Target, a YraN family protein from Acetobacter (possibly a single domain of it): MQRTSHLASRSERGRIAWQSGVNAESVAEQALLSHGWTILLRRARTPAGEIDLVALKDGRLSFIEVKKRQTHTLAVQSISERQRIRIMNGAELLLASHPQWDYDSVAFDVIVVDASNTARRIRDVFWQS

Starting nanobody: QVQLQESGGGLVQAGGSLRLSCAASGRIRVILTFGWYRQAPGKERELVATISLFGSTNYADSVRGRFTIARDNAKNTVYLQMNSLNPEDTAVYYCNAVIKGRGGPGDDDYWGQGTQVTVSS

A model of the two together, with the target as the first chain:
């Protein structure tokens, strides 16, 4: 449930986003920033692979994968088991190397950016809360 | 402030199985790592198994393939399924939890009081 469309549509960047060169990760980042998230890392490289975004809001630390799709309809698909393991291993390494991060909970979220550069966040894709 | 309570220990014949549980209670932000350690009389405490917040596990060579660690994050509980037990597994088993503290490398370690496992031949 629960992602709102206003994450993506508030700024002049919506008009610019149709231009060549705008990528889904930038759209997702701007949507998060506009909704009060702090971006801790971008394109974080680990021995287990790369994590697109790490962000924090209200004590919730989220490891975020950004996906580009024609529509959000397919966005509710689960991440593959192999991708899930890779993301979780990378997140574990990042948590260990960043003990200074001050959080109360950890989550894995997916942000889907559609052809209109509208971002929707799908919460807790790995865990049942 | 945080307490760890082990259960499930006891006496079992060689080849048998036991399942240990450890529940964490108190003020808990997030448990980063659960672990099981054991100490036989006259020996140093040794690692048996760990499990991370995300389910990544590590096992001592002596128990790999026979023991399985699992955690239930909703209940703040860790389990150790011990199969194919032999007398060398006899020890006091201790639960450990590393729990997120406030910033810096000093996350807090907590230990249970231990539960006895005795494997008779």
């Amino acid at each position: 449930m629960q992602r709102t469309s206003h994450l993506a549509s508030r700024s002049e960047r919506g008009r610019i986003a149709w231009q060549s060169g705008v990528n889904a990760e930038s759209v997702a980042e701007q949507a998060l920033l506009s909704h009060g998230w702090t971006i801790l890392l971008r394109r974080a490289r680990t021995p287990a692979g790369e994590i697109d975004l790490v962000a924090l809001k209200d004590g919730r630390l989220s490891f975020i994968e950004v996906k580009k799709r024609q529509t959000h309809t397919l966005a509710v698909q689960s991440i593959s088991e192999r991708q899930r393991i890779r993301i979780m291993n990378g997140a574990e390494l990042l948590l260990a190397s960043h003990p200074q991060w001050d959080y109360d909970s950890v989550a894995f979220d997916v942000i889907v950016v559609d052809a209109s550069n509208t971002a929707r966040r799908i919460r807790d894709v790995f865990w049942q809360s | 402030q945080v307490q760890l309570q082990e259960s499930g220990g006891g006496l079992v014949q060689a080849g048998g199985s036991l399942r240990l549980s450890c529940a964490a209670s108190g003020r808990i932000r997030v448990i980063l790592t659960f672990g099981w350690y054991r100490q036989a009389p006259g020996k140093e405490r040794e690692l048996v198994a760990t499990i991370s917040l995300f389910g990544s596990t590590n096992y001592a060579d002596s128990v790999r393939g026979r023991f399985t660690i699992a955690r239930d994050n909703a209940k703040n509980t860790v389990y150790l399924q011990m199969n194919s037990l032999n007398p060398e597994d006899t020890a006091v088993y201790y639960c450990n939890a590393v729990i997120k503290g406030r910033g810096g490398p000093g996350d807090d370690d907590y230990w249970g009081q231990g539960t006895q496992v005795t494997v008779s031949s």

The target site comprises helix residues M88, A91, E92 and L95, strand residues S105, V106 and F108, and loop residues P99, W101, D102, Y103 and D104. All structures and binding effects here come from computation, not measurement.

Numbering is sequential along each chain rather than by an antibody scheme, and residues belong to the binder unless assigned to the target. Each trial modifies the best design so far, called the parent.

## Trial 1

Relative to the parent, R29->Q, F54->Y and G104->K make the predicted interaction much weaker. Parental R29 forms salt bridges with target D102 and D104, F54 nestles among target M88, A91, E92, L95, V106 and F108, and G104 is peripheral. The variant cannot be placed reliably, but lost charge pairing and a hydroxyl in a largely nonpolar pocket are plausible costs.

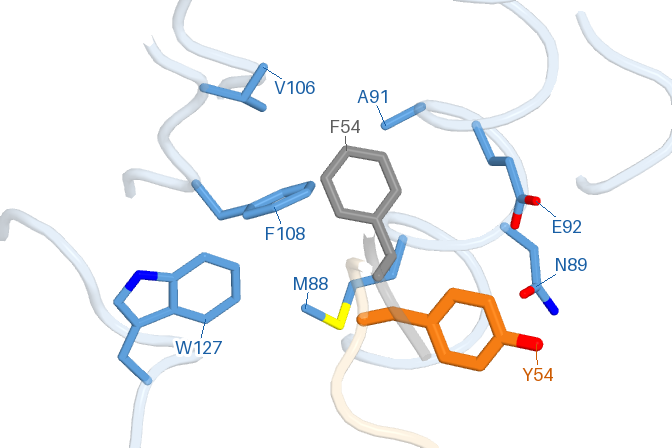
F54->Y near target M88, A91, E92 and F108, with the old side chain gray, the new one orange and target residues blue. Here and below, any dashes link polar atoms that lie close in one sampled model; a bond that most other predictions lack is treated as absent in the text.

## Trial 2

V30->I, V98->L and G104->A yield a binder predicted to grip more firmly than the parent. In CDR1, I30 extends valine's contact with target Y103 to target D104 and S105. Neither L98 nor A104 makes steady contact, but in CDR3, P105 now meets target Q100 and G106 gains a backbone hydrogen bond to target P99. Either loop could account for the gain, and all three substitutions are carried forward.

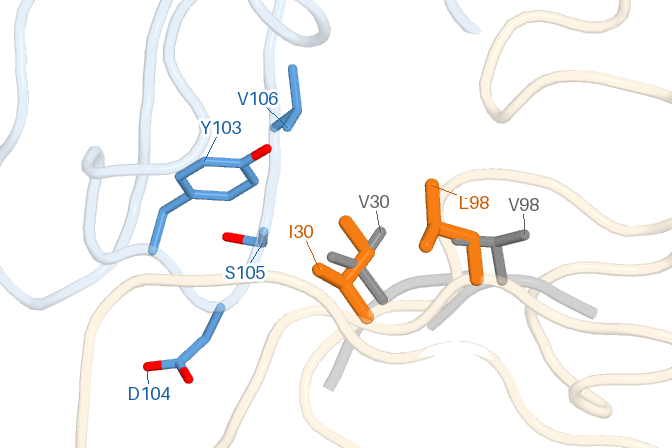
V30->I and V98->L, with target Y103, D104, S105 and V106.

## Trial 3

The expected effect of L32->P, S56->H and D107->S on affinity is strongly detrimental. In the parent, L32 rests against target Y103, while S56 and D107 graze target E92 and P99, respectively. No dependable binding mode emerges; proline may distort CDR1.

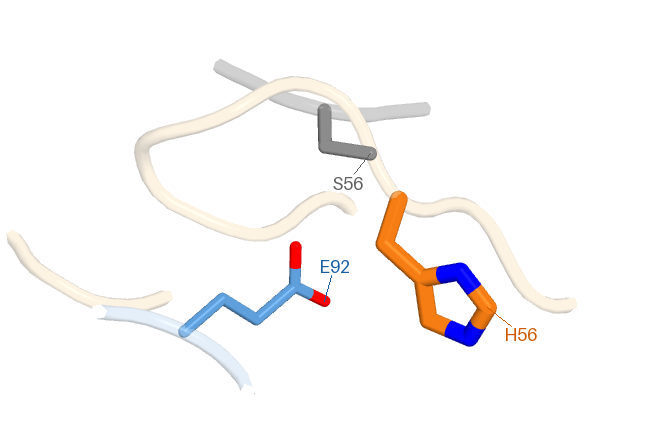
S56->H beside target E92.

## Trial 4

Compared with the parent, F54->Y and K100->I greatly weaken the modelled interaction. Parental K100, in CDR3, lies against target Y103 and hydrogen-bonds to the backbone of target P99 and W101. Isoleucine's side chain cannot donate such bonds, and tyrosine again adds polarity at the pocket. Either could be responsible, as the variant's placement is uncertain.

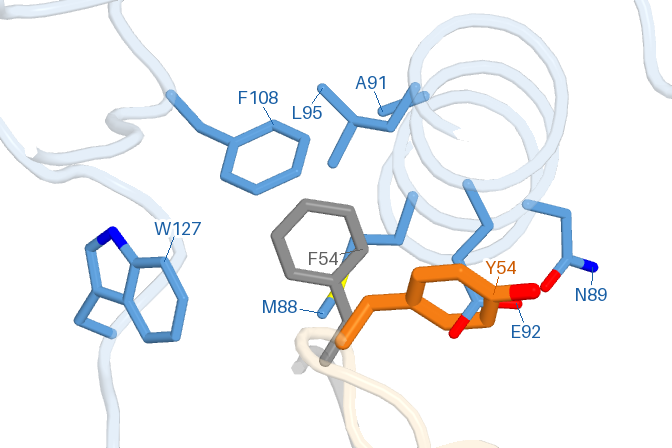
F54->Y laid onto the parent's pose, near target M88, E92, L95 and F108.

## Trial 5

R29->E, S52->Q and D107->A give a binder expected to hold the target far less firmly. E29 trades arginine's salt bridges for a like charge near target D104, probably causing repulsion. Q52 loses serine's hydrogen bond to target E92, and A107 has no steady contact. New CDR2 hydrogen bonds to target E92 and N89 apparently cannot compensate.

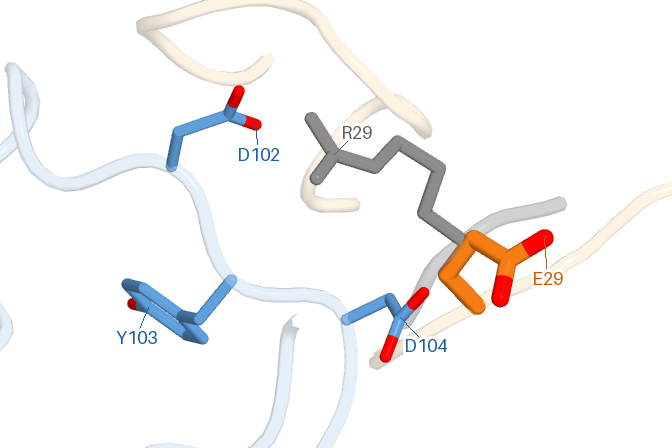
R29->E beside target D102, Y103 and D104.

## Trial 6

For K100->P and D107->W, the computed effect on affinity is highly unfavorable. P100 loses lysine's hydrogen bonds to the target backbone, while W107 reaches target A96. The binder shifts and R29 loses its salt bridge to target D104, suggesting that new packing does not replace the polar anchors.

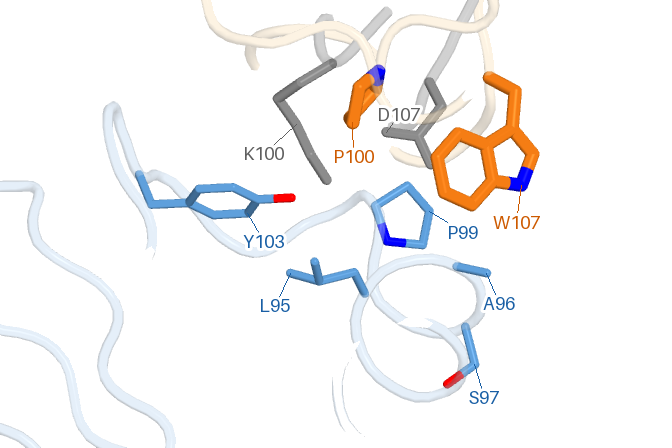
K100->P and D107->W near target A96, P99 and Y103, with the parent laid onto the new pose.

## Trial 7

Against the parent, L32->G, S56->T and K100->R weaken the predicted interaction. G32 gives up contact with target Y103, T56 skims target N89, and R100 lies against target L95 and A96 without lysine's hydrogen bonds. In the shifted pose, CDR3 forms new backbone hydrogen bonds with the target loop, but R29 no longer pairs with target D104.

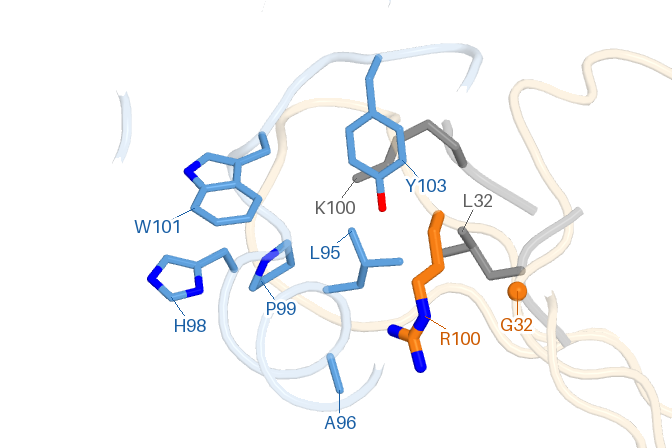
K100->R and L32->G, with target L95, A96, P99 and Y103.

## Trial 8

T33->R and D109->Q produce a binder modelled to grip more firmly than the parent. Neither position 33 in CDR1 nor 109 in CDR3 steadily contacts the target before or after, so contacts do not explain the gain. Both substitutions join the parent.

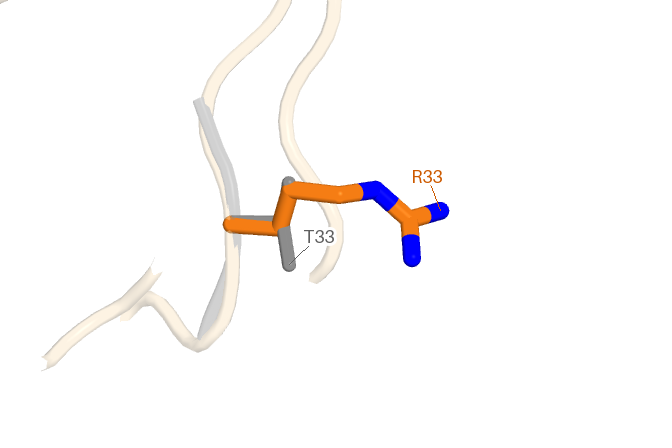
T33->R, with no target residue close enough to draw.

## Trial 9

The predicted effect of I30->R, L32->F and K100->Y on affinity is severely detrimental. Each replaced residue touches target Y103 in the parent. The variant has no trustworthy pose, though crowding around that tyrosine or loss of lysine's hydrogen bonds could be the cause.

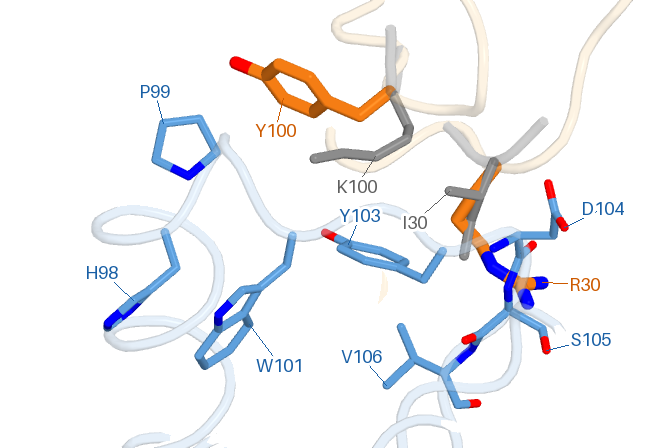
I30->R and K100->Y laid onto the parent's pose, near target P99, W101, Y103 and D104.

## Trial 10

Relative to the parent, I30->M, S56->P and G106->H make the computed interaction weaker. M30 exchanges contact with target D104 for target V106, while positions 56 and 106 remain marginal. L32 parts from target Y103 and S52 loses its hydrogen bond to target E92, so the cost may lie in disturbed neighbors.

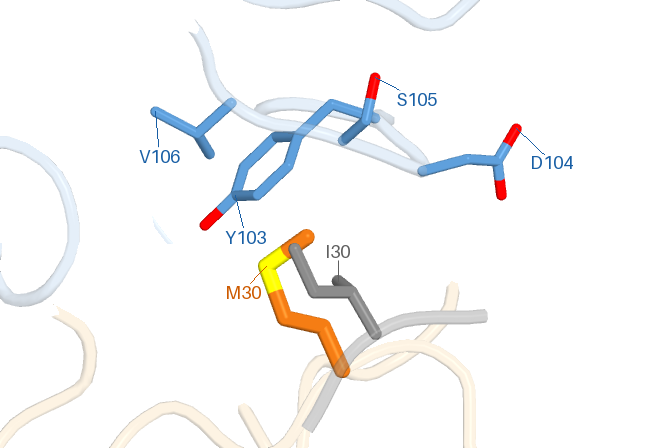
I30->M beside target Y103, D104, S105 and V106.

## Trial 11

R29->K, A104->L and D108->H yield a binder with a firmer predicted grip. K29 keeps the salt bridge to target D102, but merely rests against target D104 and lacks arginine's hydrogen bond to the target Y103 backbone. Positions 104 and 108 still make no steady contact, although D107 settles against target P99, perhaps reflecting a better-seated CDR3. No single substitution can be credited, and all three are retained.

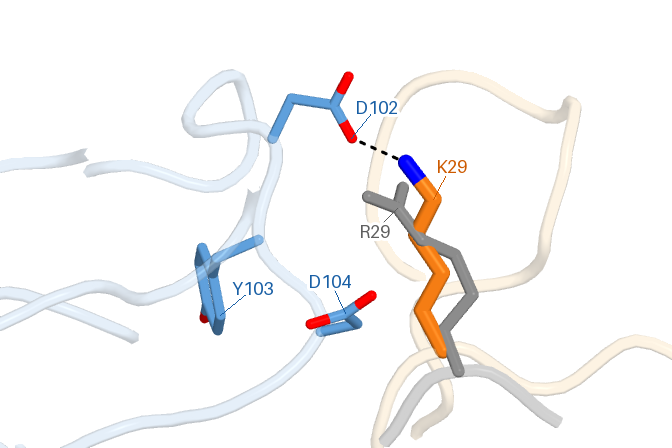
R29->K beside target D102, Y103 and D104.

## Trial 12

The expected effect of L53->K and G106->S on affinity is detrimental. In CDR2, K53 loses leucine's contact with target V106, while S106, like glycine, only brushes target P99. The lost nonpolar packing probably matters, since the decline comes despite a new salt bridge between K29 and target D104.

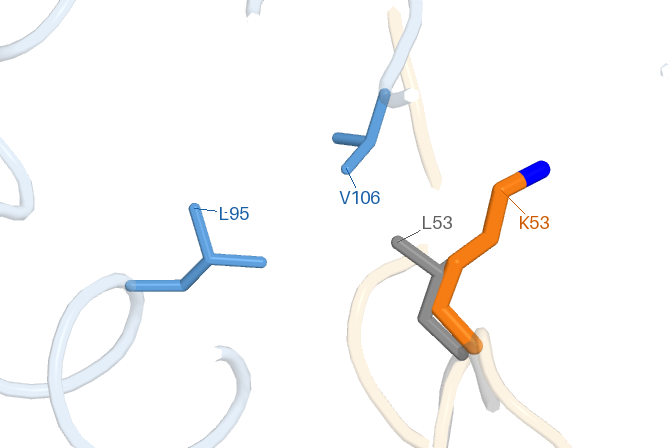
L53->K near target L95 and V106.

## Trial 13

Compared with the parent, L32->F, F54->P and S56->T make the modelled interaction far weaker. The binder adopts a different pose: F32 leaves target Y103 for target M88, F108 and W127, and T56 hydrogen-bonds to target N89. P54 reaches only target M88 and N89, and seems unable to fill the pocket as phenylalanine does.

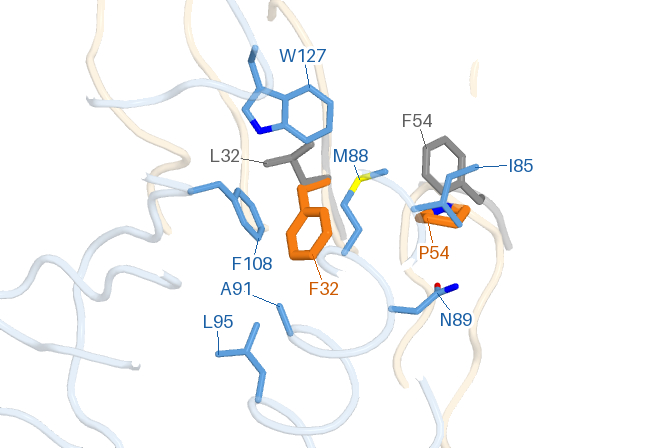
F54->P and L32->F near target M88, N89, F108 and W127, with the parent laid onto the new pose.

## Trial 14

K29->G and F54->I give a binder predicted to hold much less firmly, and its position on the target is unresolved. Glycine cannot pair with target D102. Isoleucine is nonpolar but lacks the flat ring, so shape may matter in the pocket, although the two effects cannot be separated.

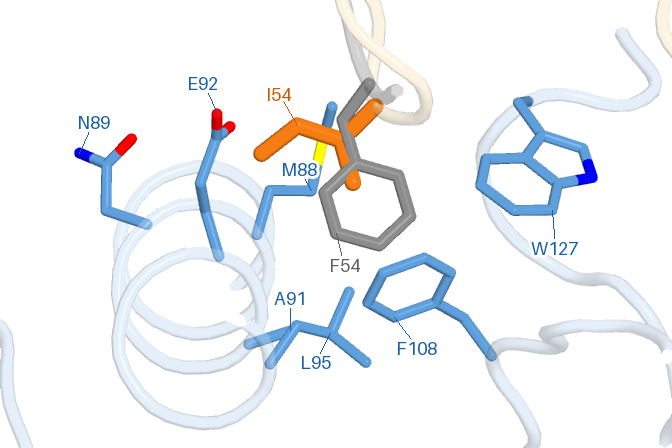
F54->I near target M88, A91, L95 and F108.

## Trial 15

For K29->R, L32->I and L53->Y, the computed effect on affinity is unfavorable. R29 restores the salt bridge to target D104 and the hydrogen bond to target Y103, and Y53 retains contact with target V106. I32, however, only grazes target L95 and Y103; this looser packing or the bulkier Y53 may outweigh the recovered bonds.

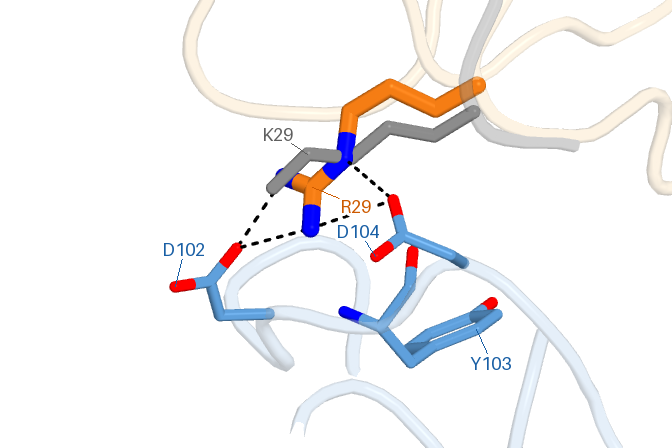
K29->R beside target D102, Y103 and D104.

## Trial 16

Relative to the parent, F54->D, K100->S and G106->F greatly weaken the predicted interaction, leaving no reliable pose. Aspartate would bring charge into the nonpolar pocket, serine is probably too short for lysine's hydrogen bonds, and phenylalanine adds bulk where glycine skims target P99.

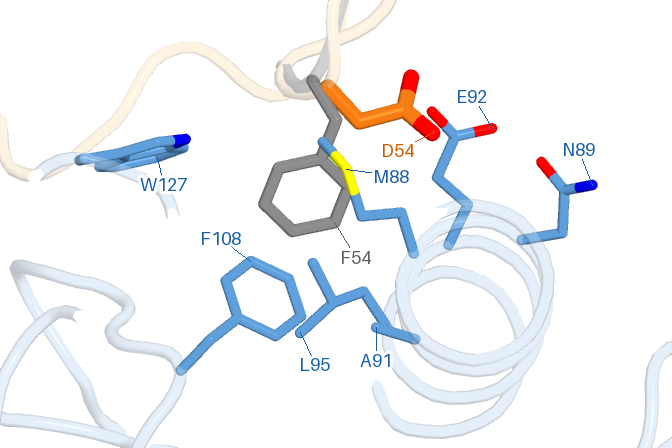
F54->D laid onto the parent's pose, near target M88, E92, L95 and F108.

## Final design and target preferences

The best design comes from trial 11: QVQLQESGGGLVQAGGSLRLSCAASGRIKIILRFGWYRQAPGKERELVATISLFGSTNYADSVRGRFTIARDNAKNTVYLQMNSLNPEDTAVYYCNALIKGRGLPGDHQYWGQGTQVTVSS

It carries R29->K, V30->I, T33->R, V98->L, G104->L, D108->H and D109->Q. Its interface is confidently modelled, and its predicted binding is far better than that of the starting nanobody.

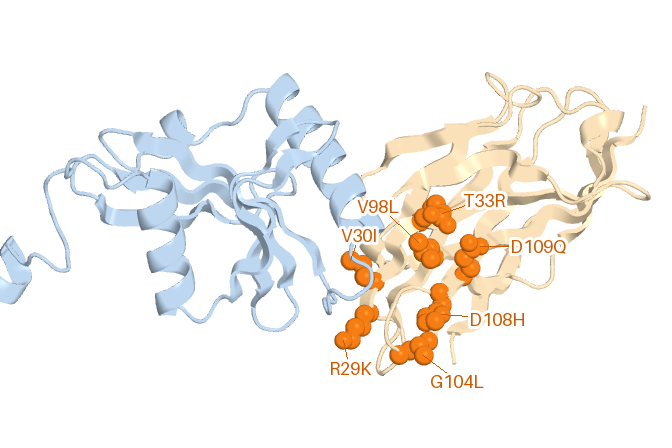
The final complex, with the target pale blue, the binder pale orange and side chains that differ from the start as orange spheres.

At the target's helix and strand, the predictions favor phenylalanine at binder position 54 to fill the pocket, leucine at 53 against target V106, and serine at 52 to hydrogen-bond with target E92. Along the target loop, they favor a positive side chain at 29 near target D102 and D104, isoleucine at 30 and leucine at 32 against target Y103, and lysine at 100 to reach the backbone of target P99 and W101. D107 adds packing against target P99.

They disfavor a neutral or acidic residue at 29, lysine at 53, proline at the interface positions tested, and the replacements tried for L32, F54 and K100, although each was tested only alongside other substitutions. Predicted gains come with conservative changes at 29 and 30 and with substitutions that make no steady target contact, while the central contacts stay in place.